# Reading a nanobody interface, swap by swap

An arginine stands out from a helix of the DUF4160 domain-containing protein of Rhodoplanes serenus, our target. Around it lie more helical surface, a leucine-bearing loop and an acidic tail. Our binder is a nanobody, and each candidate changes the best design so far. All structures and binding outcomes here come from computation, not measurement.

The target: MPTIAYFLGLSVRMFFNGHEPPHVHVRHQGFRARVMIADGAIIDGHLPPTVARILRDWTALRRDALMRNWQAAREEAPLEFIGGLEDD

The starting nanobody: QVQLQESGGGLVQPGGSLRLSCAASGLTFKIVLMSWYRQAPGKERELVATTTGSGRSTQYADSVKGRFTISRDNAKNTVSLQMNSLKPEDTAVYYCNLIERGGGTLGEYWGQGTQVTVSS

In silico complex, binder last:
Amino acid sequence: MPTIAYFLGLSVRMFFNGHEPPHVHVRHQGFRARVMIADGAIIDGHLPPTVARILRDWTALRRDALMRNWQAAREEAPLEFIGGLEDD
Amino acid sequence: QVQLQESGGGLVQPGGSLRLSCAASGLTFKIVLMSWYRQAPGKERELVATTTGSGRSTQYADSVKGRFTISRDNAKNTVSLQMNSLKPEDTAVYYCNLIERGGGTLGEYWGQGTQVTVSS
């Protein structure tokens, strides 16, 4: 499961051949969640409120790139690293 | 304690402009994000624009791209939102948001909000 983004201590990963609906796996400081690409909502797991809001906003800003990776993952093609919300 | 002071809201006609400003004080850690959110009556608070601590990277909600510009004055710890070509749909309370990071932990702070009303 490759990491497709890392920023502000959030790690975002995507499975190849993941089940619908399109989603990512997120980790932050021992918390973990599955998050829908369509609206950034938590499918299961838990993230602290500030982290959840940052992720929801980032998901909206990067939705097209996330969906391109989702399509590539279903085809077992290489995934692209997606920019976060911080300098460096 | 970190405090955010917003200014620049008001009443404006459609097609008009406003400039919002937010000054941060009491910072202890590194600013990693400064953002503007808005909340219209009966709606959830939504991201409008965000910039990084350096101000070099900016992102915008699709609904405001090309009309709004976020900018940051790093020397004064301020963030501004230039709002041009305003529409009635832009009517909302606008909130400044700041994320600072120390020791791996994120600290979040909000301003009190400033009303923007776009009406004939």

Numbering runs sequentially along each chain, without an antibody scheme.

1. The binder's R101, in CDR3, rests against target L8 and forms a salt bridge with target E86. Is R101Q predicted to bind less well than the start? Yes, much less well. Glutamine loses the salt bridge and only grazes L8, and contacts with target L61 and D87 disappear elsewhere. Arginine's reach and charge may both matter.

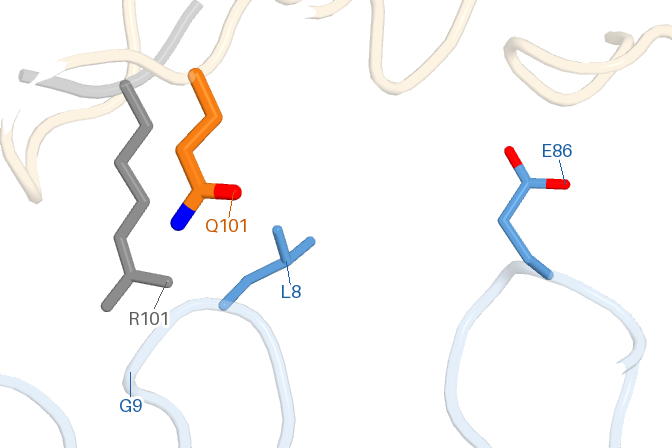
R101Q beside target L8, G9 and E86, with the old side chain gray, the new one orange and target residues blue. In every panel, a dashed line is a polar contact in that particular model; the description keeps to bonds found in a majority of the models.

2. In CDR1, L33 nestles against the target's L8 and L85. Is L33Q worse in the model? Yes, far worse. Glutamine hardly reaches either leucine, and its polar amide is probably a poor match for such greasy neighbors.

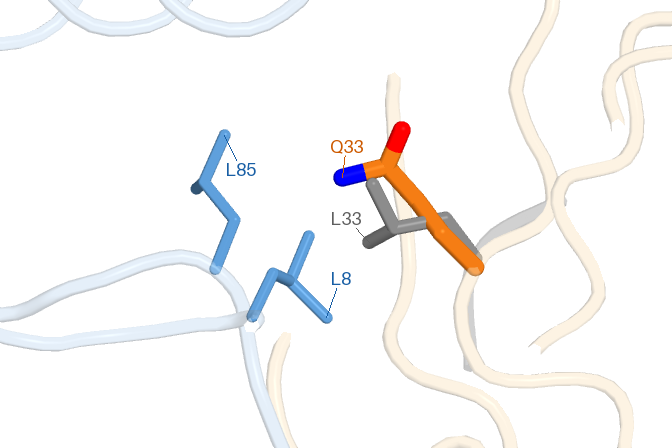
L33Q with target L8 and L85.

3. T52, in CDR2, lies against target E86 and D87 and hydrogen-bonds to the latter. Is the binder improved by T52S? It appears so: predicted binding is better, and the swap carries forward. Serine keeps the same contacts, so they don't explain the gain. Perhaps shedding a methyl group eases the fit.

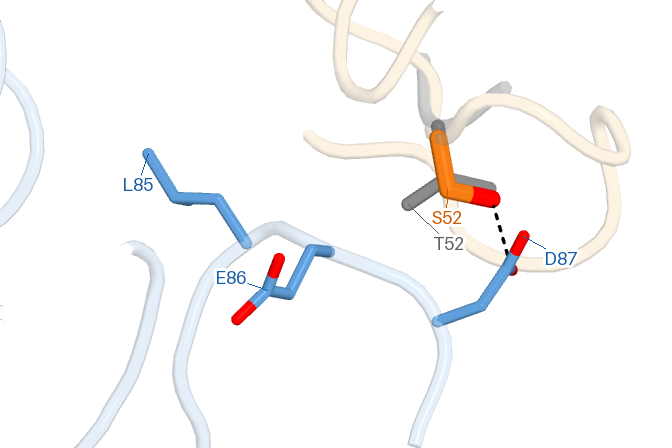
T52S with target L85, E86 and D87.

4. The binder's N97, in CDR3, just brushes the helix arginine, target R53. Does N97Y improve predicted recognition? No, recognition worsens sharply. Tyrosine leans on R53, but the pose shifts. Despite new contacts with target D57 and L61, binder Y37 loses R53 and binder V32 loses target L8. The ring seems too bulky for the original arrangement.

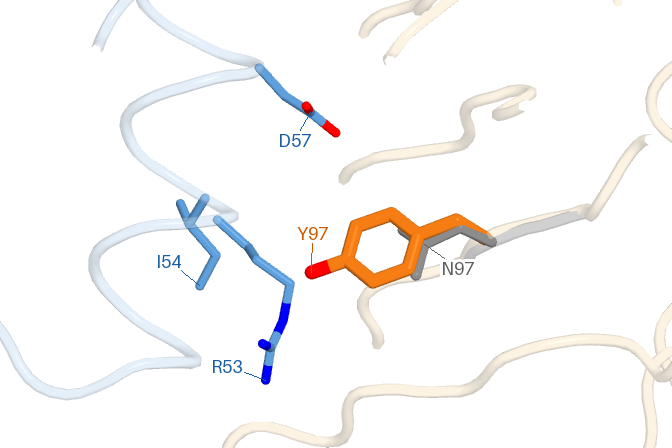
N97Y with target R53, I54 and D57, the old binder overlaid on the new pose.

5. CDR2's S54 hydrogen-bonds to target D87 through both backbone and side chain. Is S54K expected to bind less well than the best design so far? No, about as well, and serine stays. Lysine keeps the backbone bond and lies along D87. Binder R56 also engages D87, while binder L106 leaves target L8, so gains and losses may cancel.

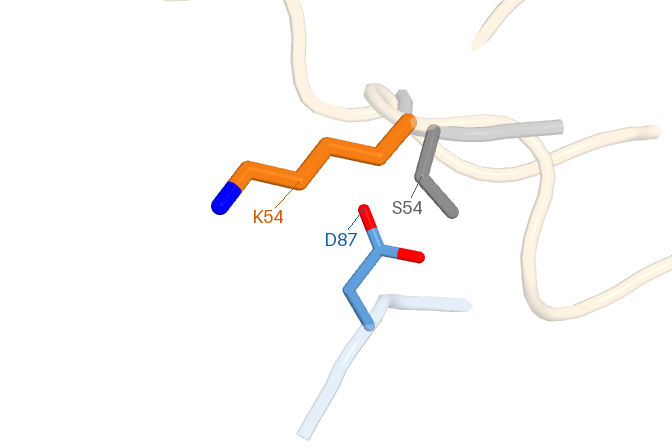
S54K with target D87.

6. The binder's G53, also in CDR2, makes only glancing contact with target D87. Is G53S a worse binder in the prediction? No, it is roughly equivalent, and glycine stays. Serine hydrogen-bonds to D87, and binder S57 bonds to the backbone of target L85. These bonds may do little more than replace bonds to water.

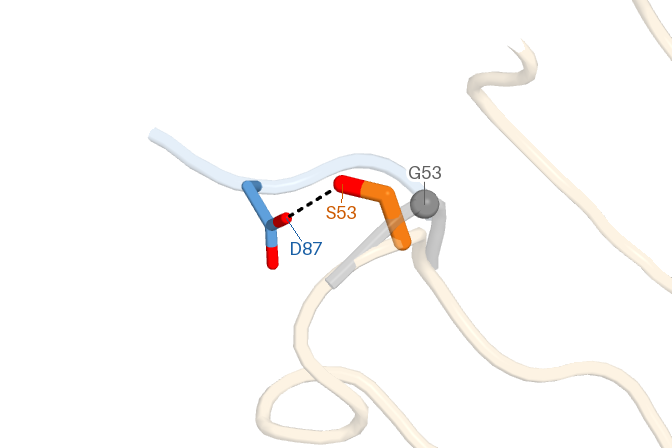
G53S with target D87.

7. In CDR3, E108 sits against target T50, hydrogen-bonds to it and makes a salt bridge with target R53. Does E108W improve the binder? It appears not; predicted binding is far worse. The model cannot place this variant with confidence, leaving no contacts to interpret. Losing the negative charge beside R53 is a plausible cause.

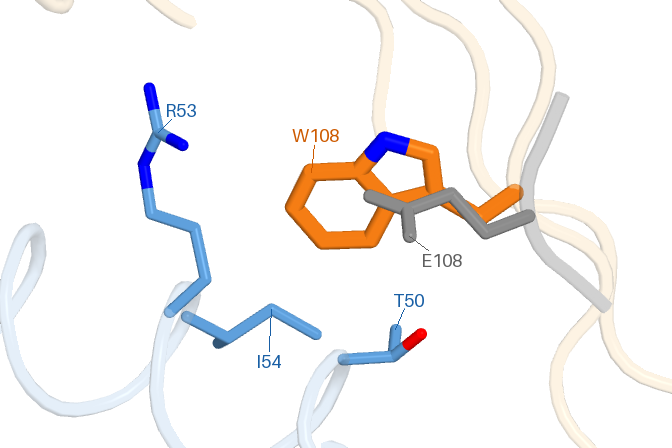
E108W with target T50, R53 and I54.

8. Back to binder R101, which spans target L8 and E86. Does R101F bring better recognition in the model? No, much poorer. Phenylalanine keeps the L8 contact but cannot form a salt bridge. The pose shifts, and although new contacts form, framework residues Y37 and L47 lose target D57. Together with glutamine, this suggests that a long, positive side chain suits the position.

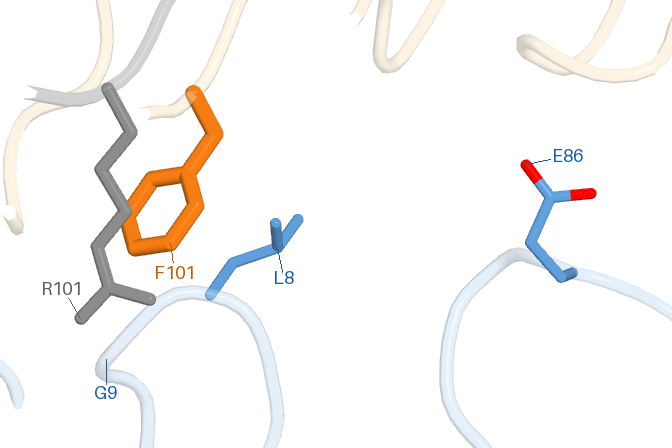
R101F with target L8, G9 and E86.

9. Binder L33 lies between target L8 and L85. Is L33I predicted to bind less well? No, about equally well, so leucine stays. Isoleucine holds both leucines and adds target E86. Elsewhere, binder G53 gains a backbone bond to target D87, while binder Q59 loses its bond to target R62. Given the glutamine result, hydrophobic character seems to count more than exact shape.

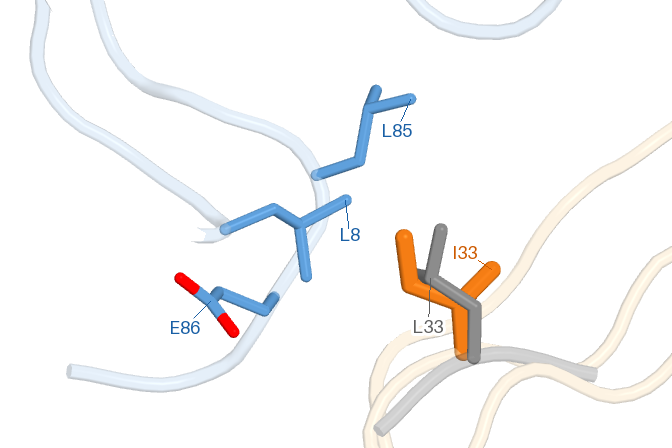
L33I with target L8, L85 and E86.

10. The binder's S57, in CDR2, skims target L85 and D87. Is S57Y worse by prediction? Yes, by a wide margin. Tyrosine reaches target R62 and E86, but binder S52 loses its hydrogen bond to D87, and framework contacts with target D57 and L61 slip. Making room for the ring probably disturbs its neighbors.

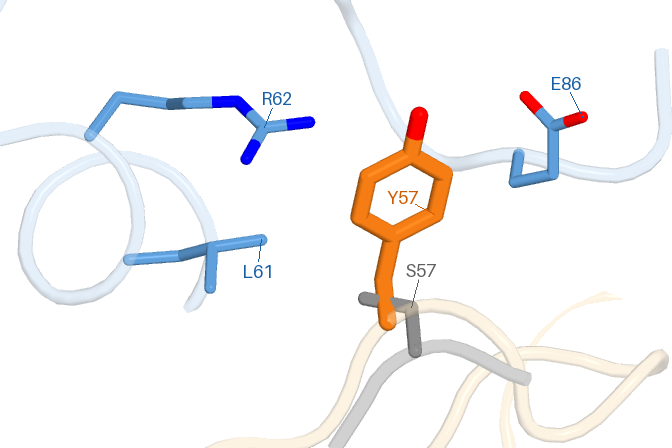
S57Y with target L61, R62 and E86, the old binder overlaid on the new pose.

11. Binder E108 pairs with target T50 and R53. Is the design improved by E108R? Apparently not; modelled binding falls steeply. No reliable placement emerges, but reversing the charge would set one arginine against another, where repulsion is likely.

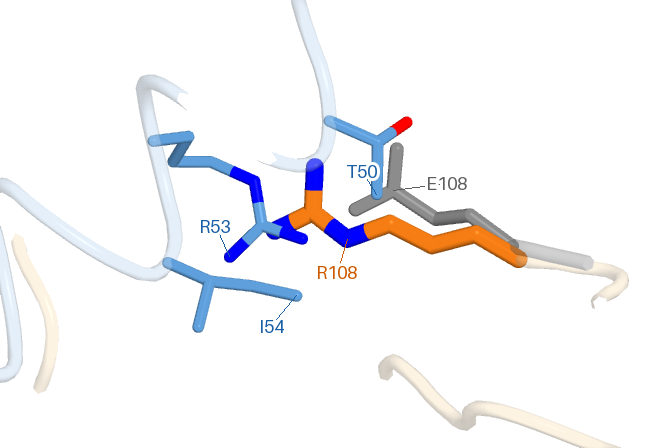
E108R with target T50, R53 and I54, the variant overlaid on the earlier design's pose.

12. CDR3's I99 presses against I54 on the target's helix. Does I99S confer better predicted recognition? No, it is far worse, and the model finds no trustworthy way to dock it. Small, polar serine presumably leaves the hydrophobic I54 without a partner.

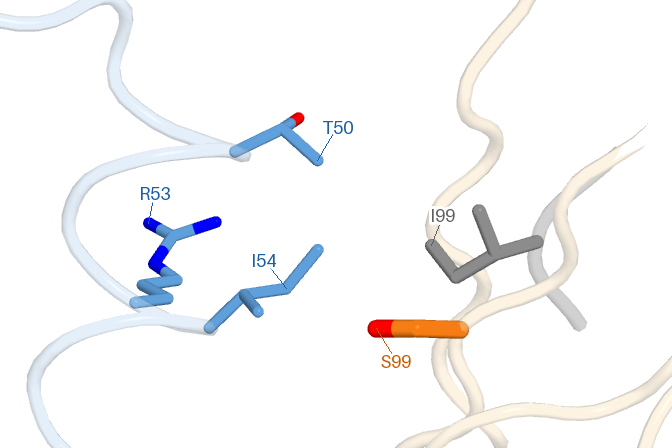
I99S with target T50, R53 and I54.

13. Binder S57 has only a faint hold on target L85 and D87. Does S57N bind less well in the model? No, it binds better and joins T52S in the best design so far. Asparagine hydrogen-bonds to the backbone of target G84, L85 and E86, although binder Q59 loses its bond to target R62. The amide seems long enough to reach the tail's backbone without tyrosine's bulk.

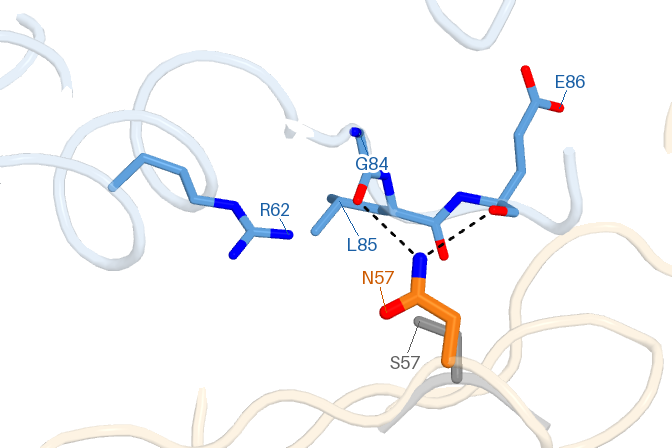
S57N with target R62, G84, L85 and E86.

14. L106, in CDR3, leans on target L8. Is L106I computed to be worse? No, it is about the same, and leucine is kept. Isoleucine makes only light contact with target L8, H28, T50 and V51, while binder L33 picks up target E86. Close contact between this position and L8 looks dispensable.

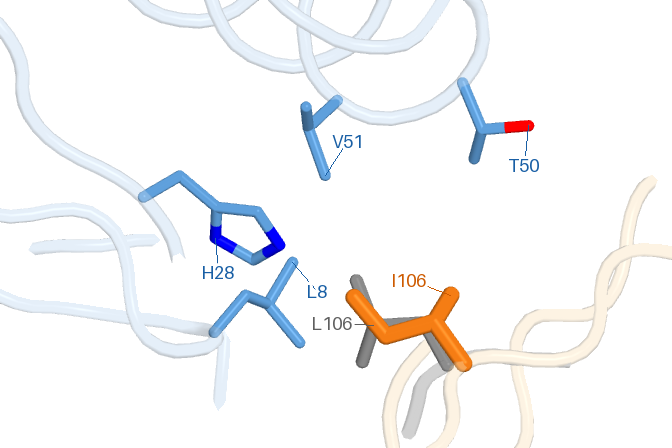
L106I with target L8, H28, T50 and V51.

15. The binder's S52 tucks against target E86 and D87, hydrogen-bonding to D87. Is S52Y an improvement? It appears not; predicted binding worsens greatly. Tyrosine instead meets target I54, D57 and L85, with a hydrogen bond to D57. Binder L33 loses L85, and binder N57 loses its bonds to target G84 and E86. Serine, threonine and tyrosine together suggest that smaller fits better here.

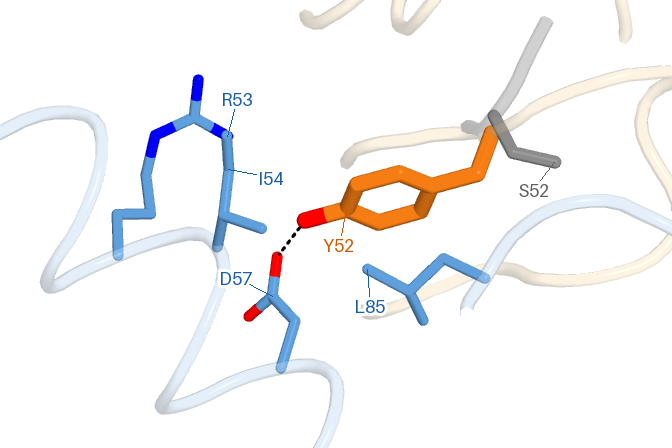
S52Y with target R53, I54, D57 and L85, the old binder overlaid on the new pose.

16. Binder E108 still holds target T50 and R53. Does E108Y improve modelled recognition? No, recognition drops heavily, and the position of the binder becomes uncertain. Tyrosine can hydrogen-bond, but that apparently cannot stand in for a negative charge.

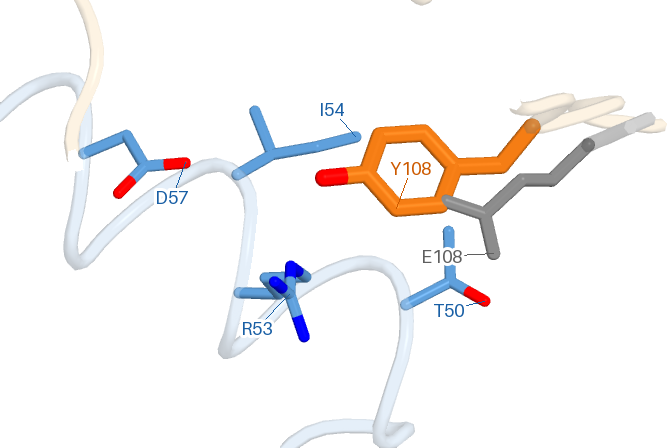
E108Y with target T50, R53, I54 and D57.

17. Binder E108 offers a hydrogen bond to target T50 and a salt bridge to target R53. Is E108D predicted to bind less well? No, it binds better, and the swap is kept. Aspartate preserves both interactions, while binder N97 gains a hydrogen bond to R53 and binder N57 settles against target L85. The shorter acid may let the surfaces sit closer while keeping the charge the other swaps here removed.

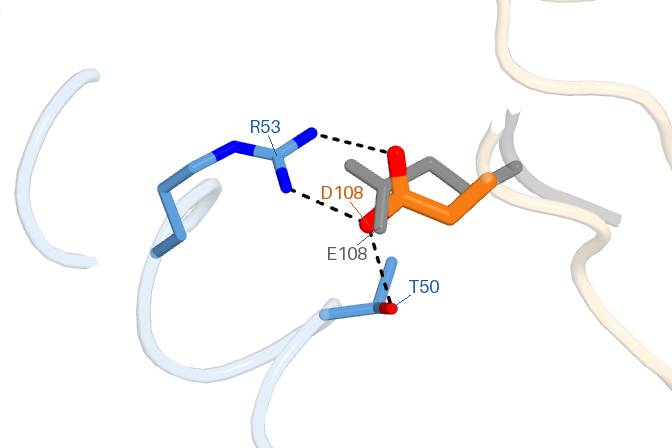
E108D with target T50 and R53.

The best design overall is T52S/S57N/E108D, with a confidently modelled interface and far better predicted binding than the start.

Its sequence: QVQLQESGGGLVQPGGSLRLSCAASGLTFKIVLMSWYRQAPGKERELVATTSGSGRNTQYADSVKGRFTISRDNAKNTVSLQMNSLKPEDTAVYYCNLIERGGGTLGDYWGQGTQVTVSS

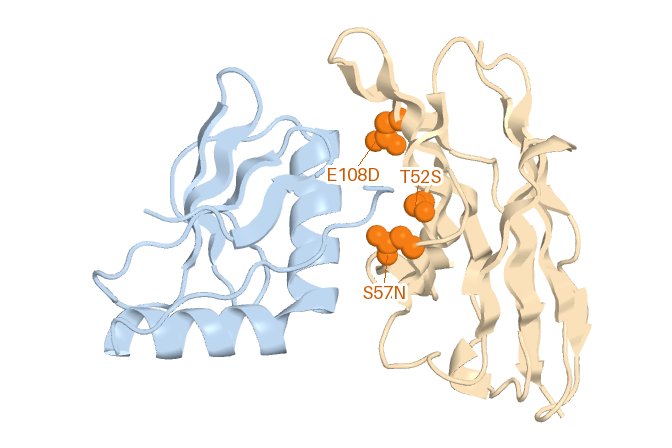
The final complex, with the target pale blue, the binder pale orange and side chains that differ from the start as orange spheres.

So what does this target want? Along its helix, the predictions favor an acid at binder position 108, preferably aspartate, facing target T50 and R53, and a hydrophobic residue at 99 against target I54. Binder Y37, L47, N97 and W110 complete this face, though among them only N97 was varied.

For target L8 and L85, the predictions favor leucine or isoleucine at binder position 33. Arginine is preferred at 101, although its salt bridge to target E86 is absent from the final model. The target's tail is best met by compact polar side chains: serine at 52 for D87, and asparagine at 57 for the backbone of G84 to E86. Binder positions 53, 54 and 106 tolerate the swaps tried, without gain.

The predictions argue against tyrosine at binder positions 52, 57 and 97, polar replacements at 33 and 99, and giving up the charge at 101 or 108.